The target was a putative pre-16S rRNA nuclease from unclassified Flavobacteriales.

Target sequence: MSKVIGIDYGKKRIGIAISDIDQKIAFPLITVENNKPIEILKKIIESEKVASIVVGVPINLDGSNTDATEMCFKFHLKLKKEFPKINHFVEDERLTSKLAKRFLNQSHKKKQRGNKKNVDKISASIILENFLIGLN

Starting minibinder: GITFDELKEKLIEKIRENMLEEAAEEMIEILEKLDPDDFGVDEFEDEEKMQGVLLQVVTLLMLKKELGIEIDEEDAEILKQRVREAAR

Predicted complex (target, then binder):
């Protein structure tokens, strides 16, 4: 009976999503600037009774890594160190549903959304939803 | 089973419980526009499964709106198919 956090980690901004307490549904929660993100996550974890954190990891379709892949994985490792009593996962963004993948790819191609707060937390909820489907 | 409208009302309660107010109202606006006749379904057995699929659909619609991308017929049919599959 605990919630799961989903994270779309970016250089400038971080999208955060949260599950319901039954870990069935993912909701967009907040987008924050990437400035001391551990402080924000600590507050959410304490107030929402979080058991797990999932970080989305963008990987090329052929399996090769990008700079974004390495950055996201590095953040995942930092979270494991900062919150050792929580379960930590990565979600391979290649494993999202065909439809979610289409929409996420469209967001990356537009780049005109660099200042769109809703996009980052929505992307985090898509990542989290895909993770929750795998738990079933 | 529960009806589509009952499902929407329960999902709205969960949205308000788990999201910040401004973002919640944006999602609710999109959710309320969904019409069960567009999906060809009326009642559901697995309430939580359908709530998850509907929120995913609404989230994807919100993303397209934020990106300024029109929903084409292919995308609309894909979304409808996901709802139909969850209803079975």
């Amino acid at each position: 009976m605990s919630k799961v956090i989903g994270i779309d980690y970016g250089k400038k901004r971080i999208g955060i999503a949260i599950s319901d307490i039954d870990q069935k549904i993912a909701f967009p929660l907040i987008t924050v600037e990437n400035n001391k993100p551990i402080e924000i996550l600590k507050k959410i974890i304490e107030s929402e009774k979080v058991a797990s954190i999932v970080v989305g990891v963008p990987i090329n379709l052929d399996g090769s890594n990008t700079d974004a892949t390495e950055m996201c994985f590095k953040f995942h490792l930092k979270l494991k160190k900062e919150f050792p009593k929580i379960n930590h996962f990565v979600e391979d963004e290649r494993l999202t549903s065909k439809l979610a993948k289409r929409f996420l790819n469209q967001s990356h191609k537009k780049k005109q959304r660099g200042n769109k707060k809703n996009v980052d937390k929505i992307s985090a909820s898509i990542i989290l939803e895909n993770f929750l489907i795998g738990l079933n | 089973g529960i009806t589509f409208d009952e499902l929407k009302e329960k999902l709205i309660e969960k949205i308000r419980e788990n999201m910040l107010e401004e973002a919640a109202e944006e999602m609710i606006e999109i959710l309320e526009k969904l019409d069960p006749d567009d999906f060809g379904v009326d009642e559901f057995e697995d309430e939580e499964k359908m709530q998850g699929v509907l929120l995913q659909v609404v989230t994807l619609l919100m993303l397209k709106k934020e990106l300024g991308i029109e929903i084409d017929e292919e995308d609309a049919e894909i979304l409808k198919q996901r709802v139909r599959e969850a209803a079975r």

All structures and binding outcomes here were predicted from modeled complexes, not measured.

## Ile15Leu + Glu66Gln

The binder's Ile15 rested against target Phe27, and its Glu66 hydrogen-bonded to target Asn118. The Ile15Leu + Glu66Gln mutant looked like a far worse binder than the starting design in the predictions. It could not be placed reliably on the target, so no contacts explained the loss, and neither mutation could be singled out.

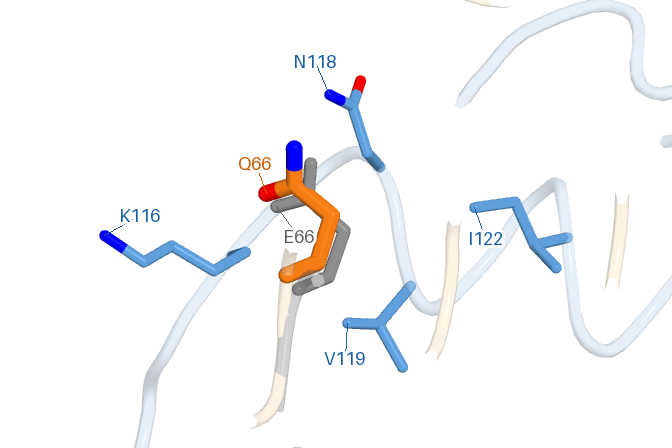
Glu66Gln, with the old side chain gray, the new one orange, and target residues including Asn118 and Ile122 blue. The close-ups each come from a single predicted structure, whose polar contacts are dashed; the text follows the consensus of the predictions, so the two can differ.

## Ala23Ser

The binder was altered by Ala23Ser in helix 2, where alanine had only grazed target Lys121. Its predicted grip tightened, making this the running best. The serine hydrogen-bonded to Lys121, so its hydroxyl probably supplied a polar partner that a methyl group could not. Binder Glu48 also gained contact with target Lys24.

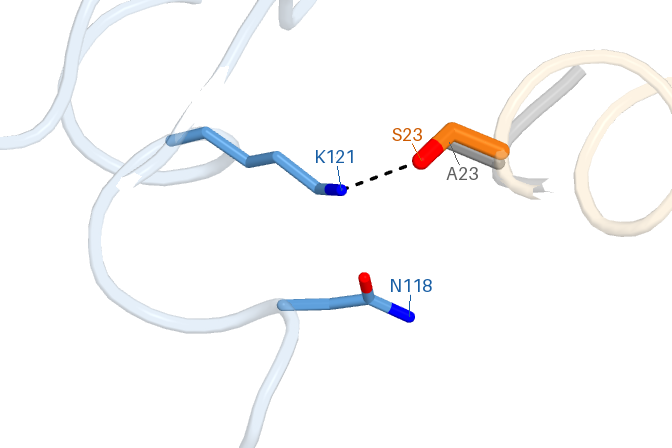
Ala23Ser beside target Asn118 and Lys121.

## Met19Leu

Met19, in the binder's loop after helix 1, lay against target Phe27 and Pro28. Once Met19Leu was introduced, predicted binding became far weaker. Leucine kept Phe27 but traded Pro28 for target Leu29, and neighboring binder Leu20 lost target Ile30. The shorter, branched side chain may have been unable to follow the surface as flexible methionine did.

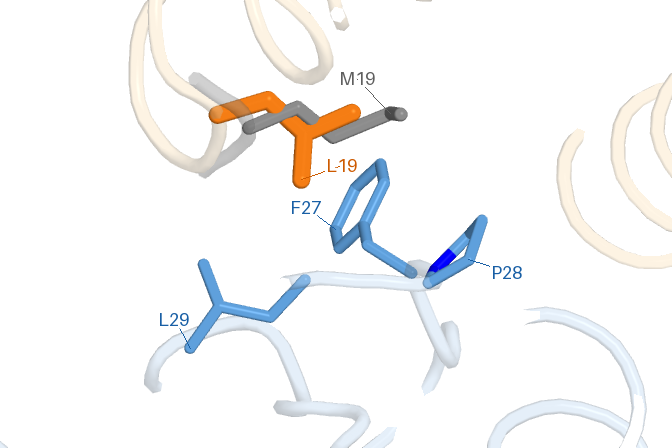
Met19Leu with target Phe27, Pro28 and Leu29.

## Leu11Val + Ser23Ala

Leu11Val shortened a helix 1 residue that brushed target Ile25, while Ser23Ala removed the hydroxyl bonded to target Lys121. Predicted binding was diminished, so Ser23 stayed. Val11 made no steady target contact, and Ala23 scarcely reached Lys121. Undoing the earlier gain could have explained the drop, leaving the valine's effect uncertain.

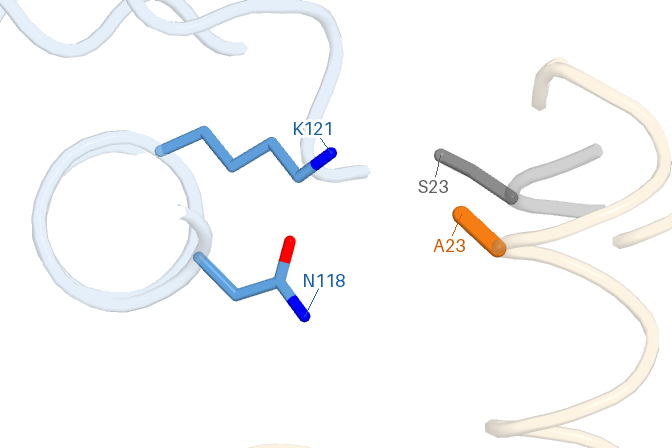
Ser23Ala near target Asn118 and Lys121.

## Gly52Val

Gly52, in the binder's helix 3, made only glancing contact with target Ile25 and Glu129. In the predictions, Gly52Val looked like a far better binder, and it joined Ser23 in the running best.

Valine settled against target Lys24. Binder Glu48 no longer sat close to the like-charged target Asp22, although binder Glu26 lost its hydrogen bond to target Asn118. Added packing, less repulsion and a helix made less flexible by replacing glycine may all have helped.

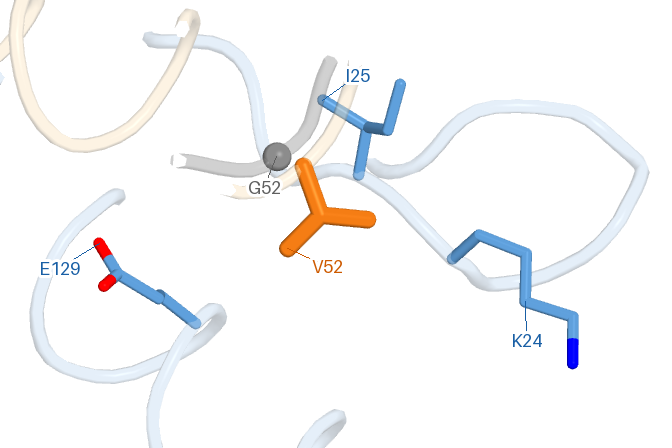
Gly52Val among target Lys24, Ile25 and Glu129.

## Met19Ile

Met19Ile replaced the methionine lying across target Phe27 and Pro28. The binder's predicted grip loosened sharply against the running best. Isoleucine touched only Phe27, and new hydrogen bonds elsewhere did not compensate. As with leucine, hydrophobicity seemed insufficient without methionine's shape and reach.

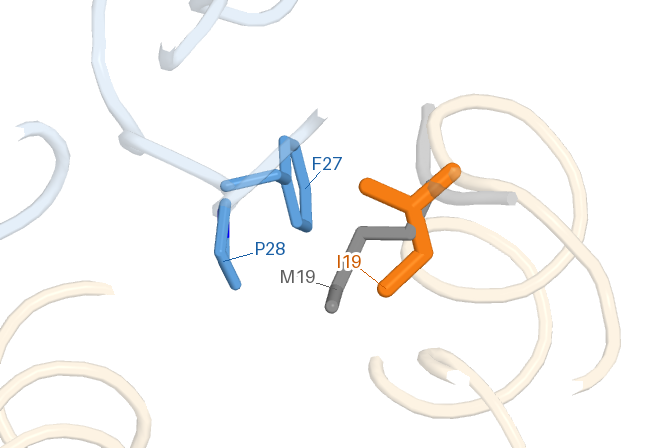
Met19Ile beside target Phe27 and Pro28.

## Gln56Arg

The binder's Gln56, in helix 3, touched and hydrogen-bonded to target Glu129. Once Gln56Arg was introduced, the design became a weaker predicted binder, even though arginine formed a salt bridge with Glu129. The contacts did not explain this. Perhaps confining a long, charged side chain and stripping away its water cost more than the bridge returned.

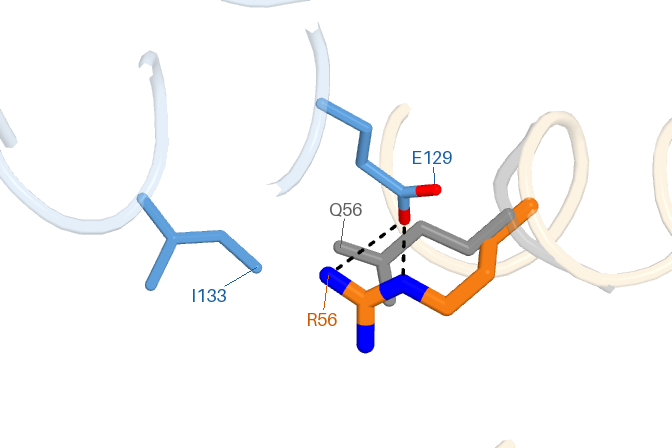
Gln56Arg with target Glu129 and Ile133.

## Leu20Ile + Asp75Asn

The binder's loop residue Leu20 touched target Ile30, while its Asp75, in helix 4, met target Leu99 and formed a salt bridge with Arg102. In the Leu20Ile + Asp75Asn mutant, predicted binding was greatly diminished.

Ile20 kept Ile30 and added target Leu29, whereas Asn75 shifted to target Phe103 and hydrogen-bonded to Gln106. Binder Val52 also lost target Lys24. Losing the salt bridge was a plausible cause, but neither mutation was tested alone.

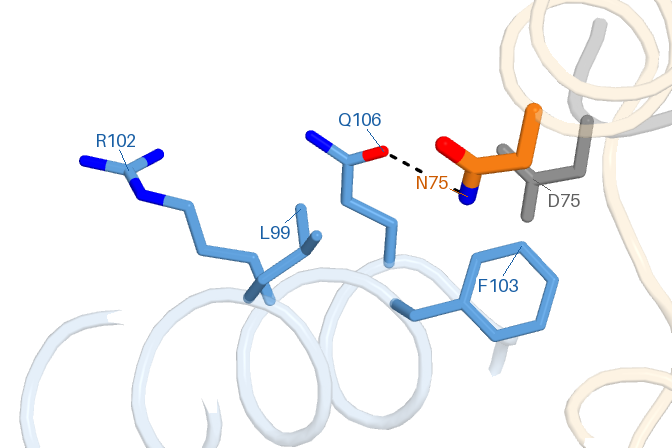
Asp75Asn among target Leu99, Arg102, Phe103 and Gln106.

## Leu63Phe + Lys64Leu

In the binder's helix 3, Leu63 nestled among target Phe103, Leu104, Val119 and Ile122, and Lys64 leaned on Phe103. Leu63Phe + Lys64Leu looked like a worse binder than the running best when modeled. Leu64 kept Phe103, but Phe63 lost Phe103 and Leu104 while gaining target Ile126. The ring may have fitted this hydrophobic patch poorly, though its effect was not isolated.

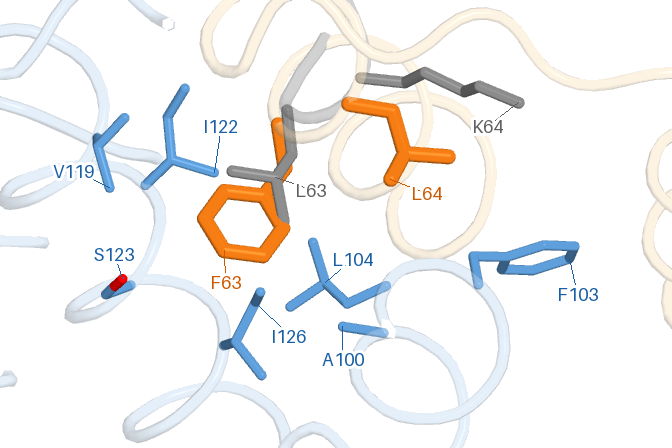
Leu63Phe + Lys64Leu with target residues including Phe103, Leu104, Val119, Ile122 and Ile126.

## Leu67Trp

The binder was altered by Leu67Trp at the end of helix 3, where leucine touched target Ser107 and Val119. Its predicted grip loosened greatly. Tryptophan kept both partners, but binder Leu60 lost target Ala100. The bulky ring may have disturbed how the helix sat, although the contacts changed little for so large a drop.

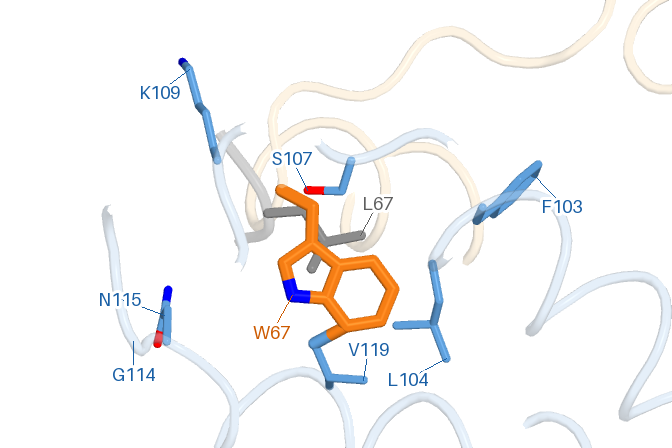
Leu67Trp near target residues including Phe103, Ser107 and Val119.

## Asn18Asp + Glu66Gln

The binder's Asn18, in helix 1, hydrogen-bonded to target Lys3 and touched Phe27, while its Glu66 bonded to target Asn118. Once Asn18Asp + Glu66Gln was introduced, predicted binding became far weaker.

Asp18 formed a salt bridge with Lys3, and Gln66 kept its hydrogen bond and added target Ile122. These local contacts offered no clear explanation, though farther away binder Val52 lost target Lys24.

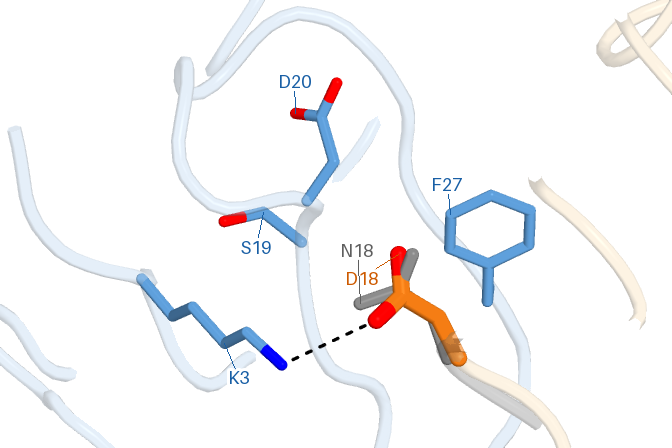
Asn18Asp with target Lys3, Ser19, Asp20 and Phe27.

## Lys14Val + Leu63Val

The binder's Lys14, in helix 1, formed a salt bridge with target Asp20 and touched Phe27, while its Leu63 occupied the patch around target Phe103. With Lys14Val + Leu63Val, predicted binding was severely diminished. Val14 lost the bridge, and Val63 kept Phe103 and Ile122 but fell short of target Leu104 and Val119. Lost charge pairing, thinner packing or both could have been responsible.

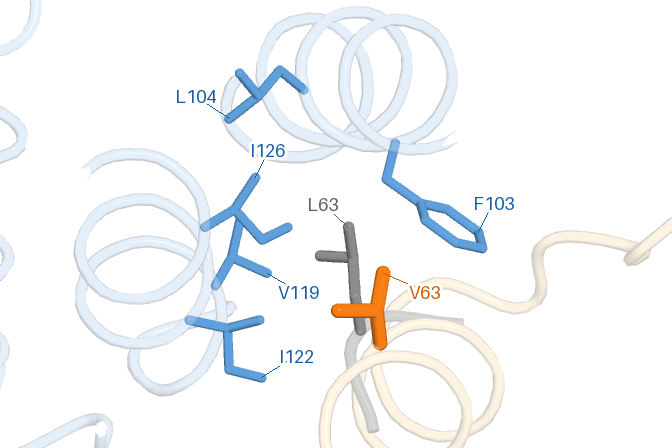
Leu63Val among target Phe103, Leu104, Val119, Ile122 and Ile126.

## Ile15Arg + Ile78Val

The binder's Ile15 sat against target Phe27, and its Ile78, in helix 4, skimmed target Leu99. Ile15Arg + Ile78Val looked like a far worse binder in the predictions, and no dependable bound arrangement emerged. Replacing a hydrophobic contact with a charge may have hurt, but there were no contacts to confirm it or to separate the mutations.

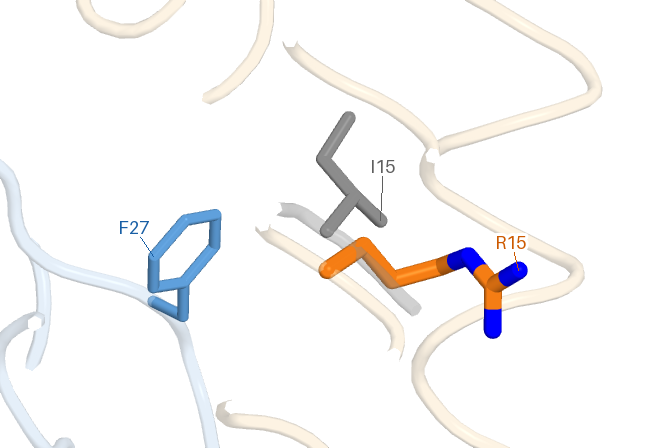
Ile15Arg beside target Phe27.

## Lys64Ala + Ile69Val

Lys64Ala + Ile69Val trimmed a lysine lying against target Phe103 and a loop isoleucine touching target Gln106 and Lys110. The binder's predicted grip tightened, and both mutations entered the running best.

Ala64 still touched Phe103, and Val69 now met Phe103 and Gln106. Binder Leu63 and Leu67 gained target Ala100 and Leu104, respectively, while binder Leu60 lost Phe103. Together, the smaller side chains may have let this region settle more snugly.

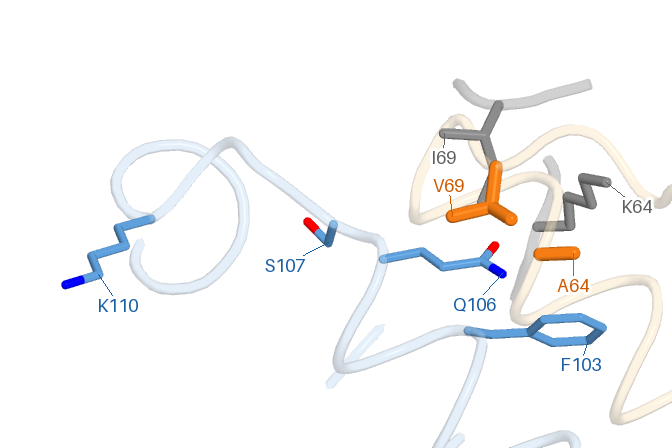
Lys64Ala + Ile69Val with target Phe103, Gln106, Ser107 and Lys110.

## Met19Trp

The binder's Met19 still spanned target Phe27 and Pro28. Once Met19Trp was introduced, the design became a far weaker predicted binder. Tryptophan kept both, added target Leu29 and hydrogen-bonded to the Pro28 backbone, but binder Leu20 lost target Ile30. Despite its extra contacts, the rigid ring may have displaced a loop better suited to slender methionine.

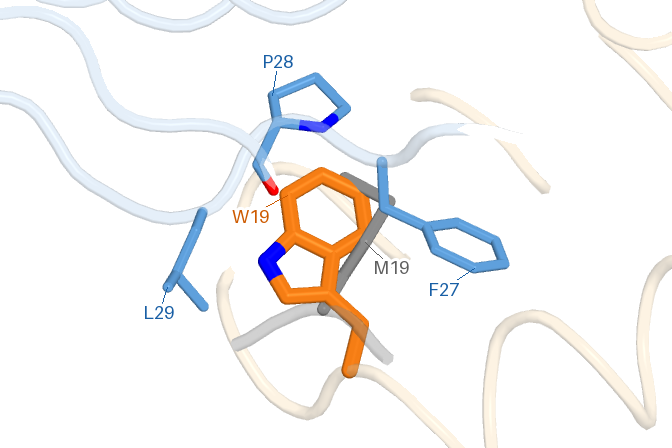
Met19Trp with target Phe27, Pro28 and Leu29.

## Glu66Ala

The binder's Glu66, in helix 3, hydrogen-bonded to target Asn118 and touched Ile122. With Glu66Ala, predicted binding was roughly preserved, and the running best stayed unchanged. Alanine still touched Asn118, and its backbone hydrogen-bonded to that of target Asn115. Either glutamate's bond contributed little or the new one offset its loss.

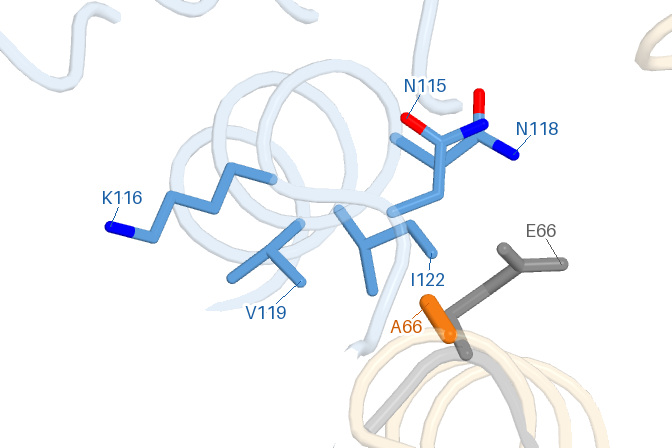
Glu66Ala near target residues including Asn115, Asn118 and Ile122.

## Gln56His

Gln56His replaced the glutamine hydrogen-bonded to target Glu129. In the predictions, the mutant looked like neither a better nor a worse binder than the running best, and it was not carried forward. Histidine kept both the bond and the packing, suggesting that a compact hydrogen-bond donor suited this spot better than arginine had.

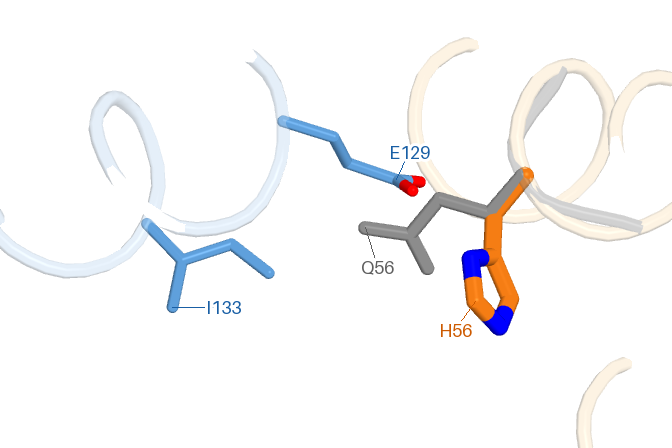
Gln56His with target Glu129 and Ile133.

## The final design

The overall best design carried Ala23Ser + Gly52Val + Lys64Ala + Ile69Val. It was predicted to bind far better than the starting design, with a confidently modeled interface.

Final sequence: GITFDELKEKLIEKIRENMLEESAEEMIEILEKLDPDDFGVDEFEDEEKMQVVLLQVVTLLMLAKELGVEIDEEDAEILKQRVREAAR

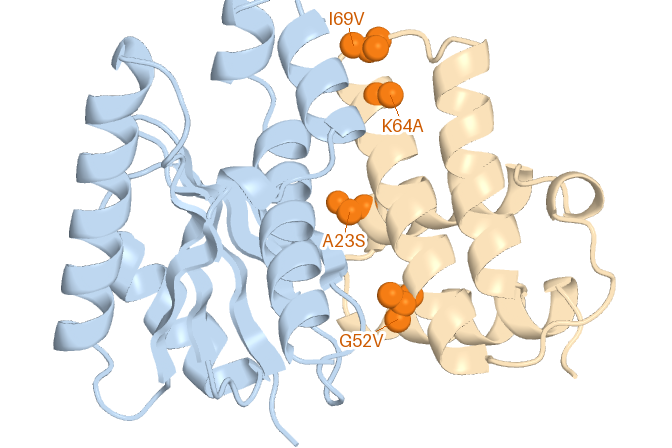
The final complex, with the target pale blue, the binder pale orange, and side chains that differ from the start as orange spheres.

## What the predictions favored

The predictions favored closely fitted hydrophobic side chains on two target surfaces. Around target Phe27 and Pro28 sat the binder's Ile15, Met19, Met27 and Leu55, with methionine strongly preferred at position 19 over leucine, isoleucine or tryptophan. Around target Phe103, Val119 and Ile122, the best design kept leucines at binder positions 63 and 67, flanked by the small Ala64 and Val69, which helped as a pair.

Elsewhere on the binder, they favored valine at 52 against target Lys24, a small hydroxyl at 23 for target Lys121, and glutamine or histidine at 56 for target Glu129. The salt bridges from binder Lys14 and Asp75 to target Asp20 and Arg102 seemed worth keeping, although that evidence, like that for positions 15 and 63, came only from double mutants. Position 66 tolerated alanine.

The changes to avoid were branching or bulk at 19, tryptophan at 67 and arginine at 56. Against this target, an extra contact or a new salt bridge did not by itself mean better predicted binding.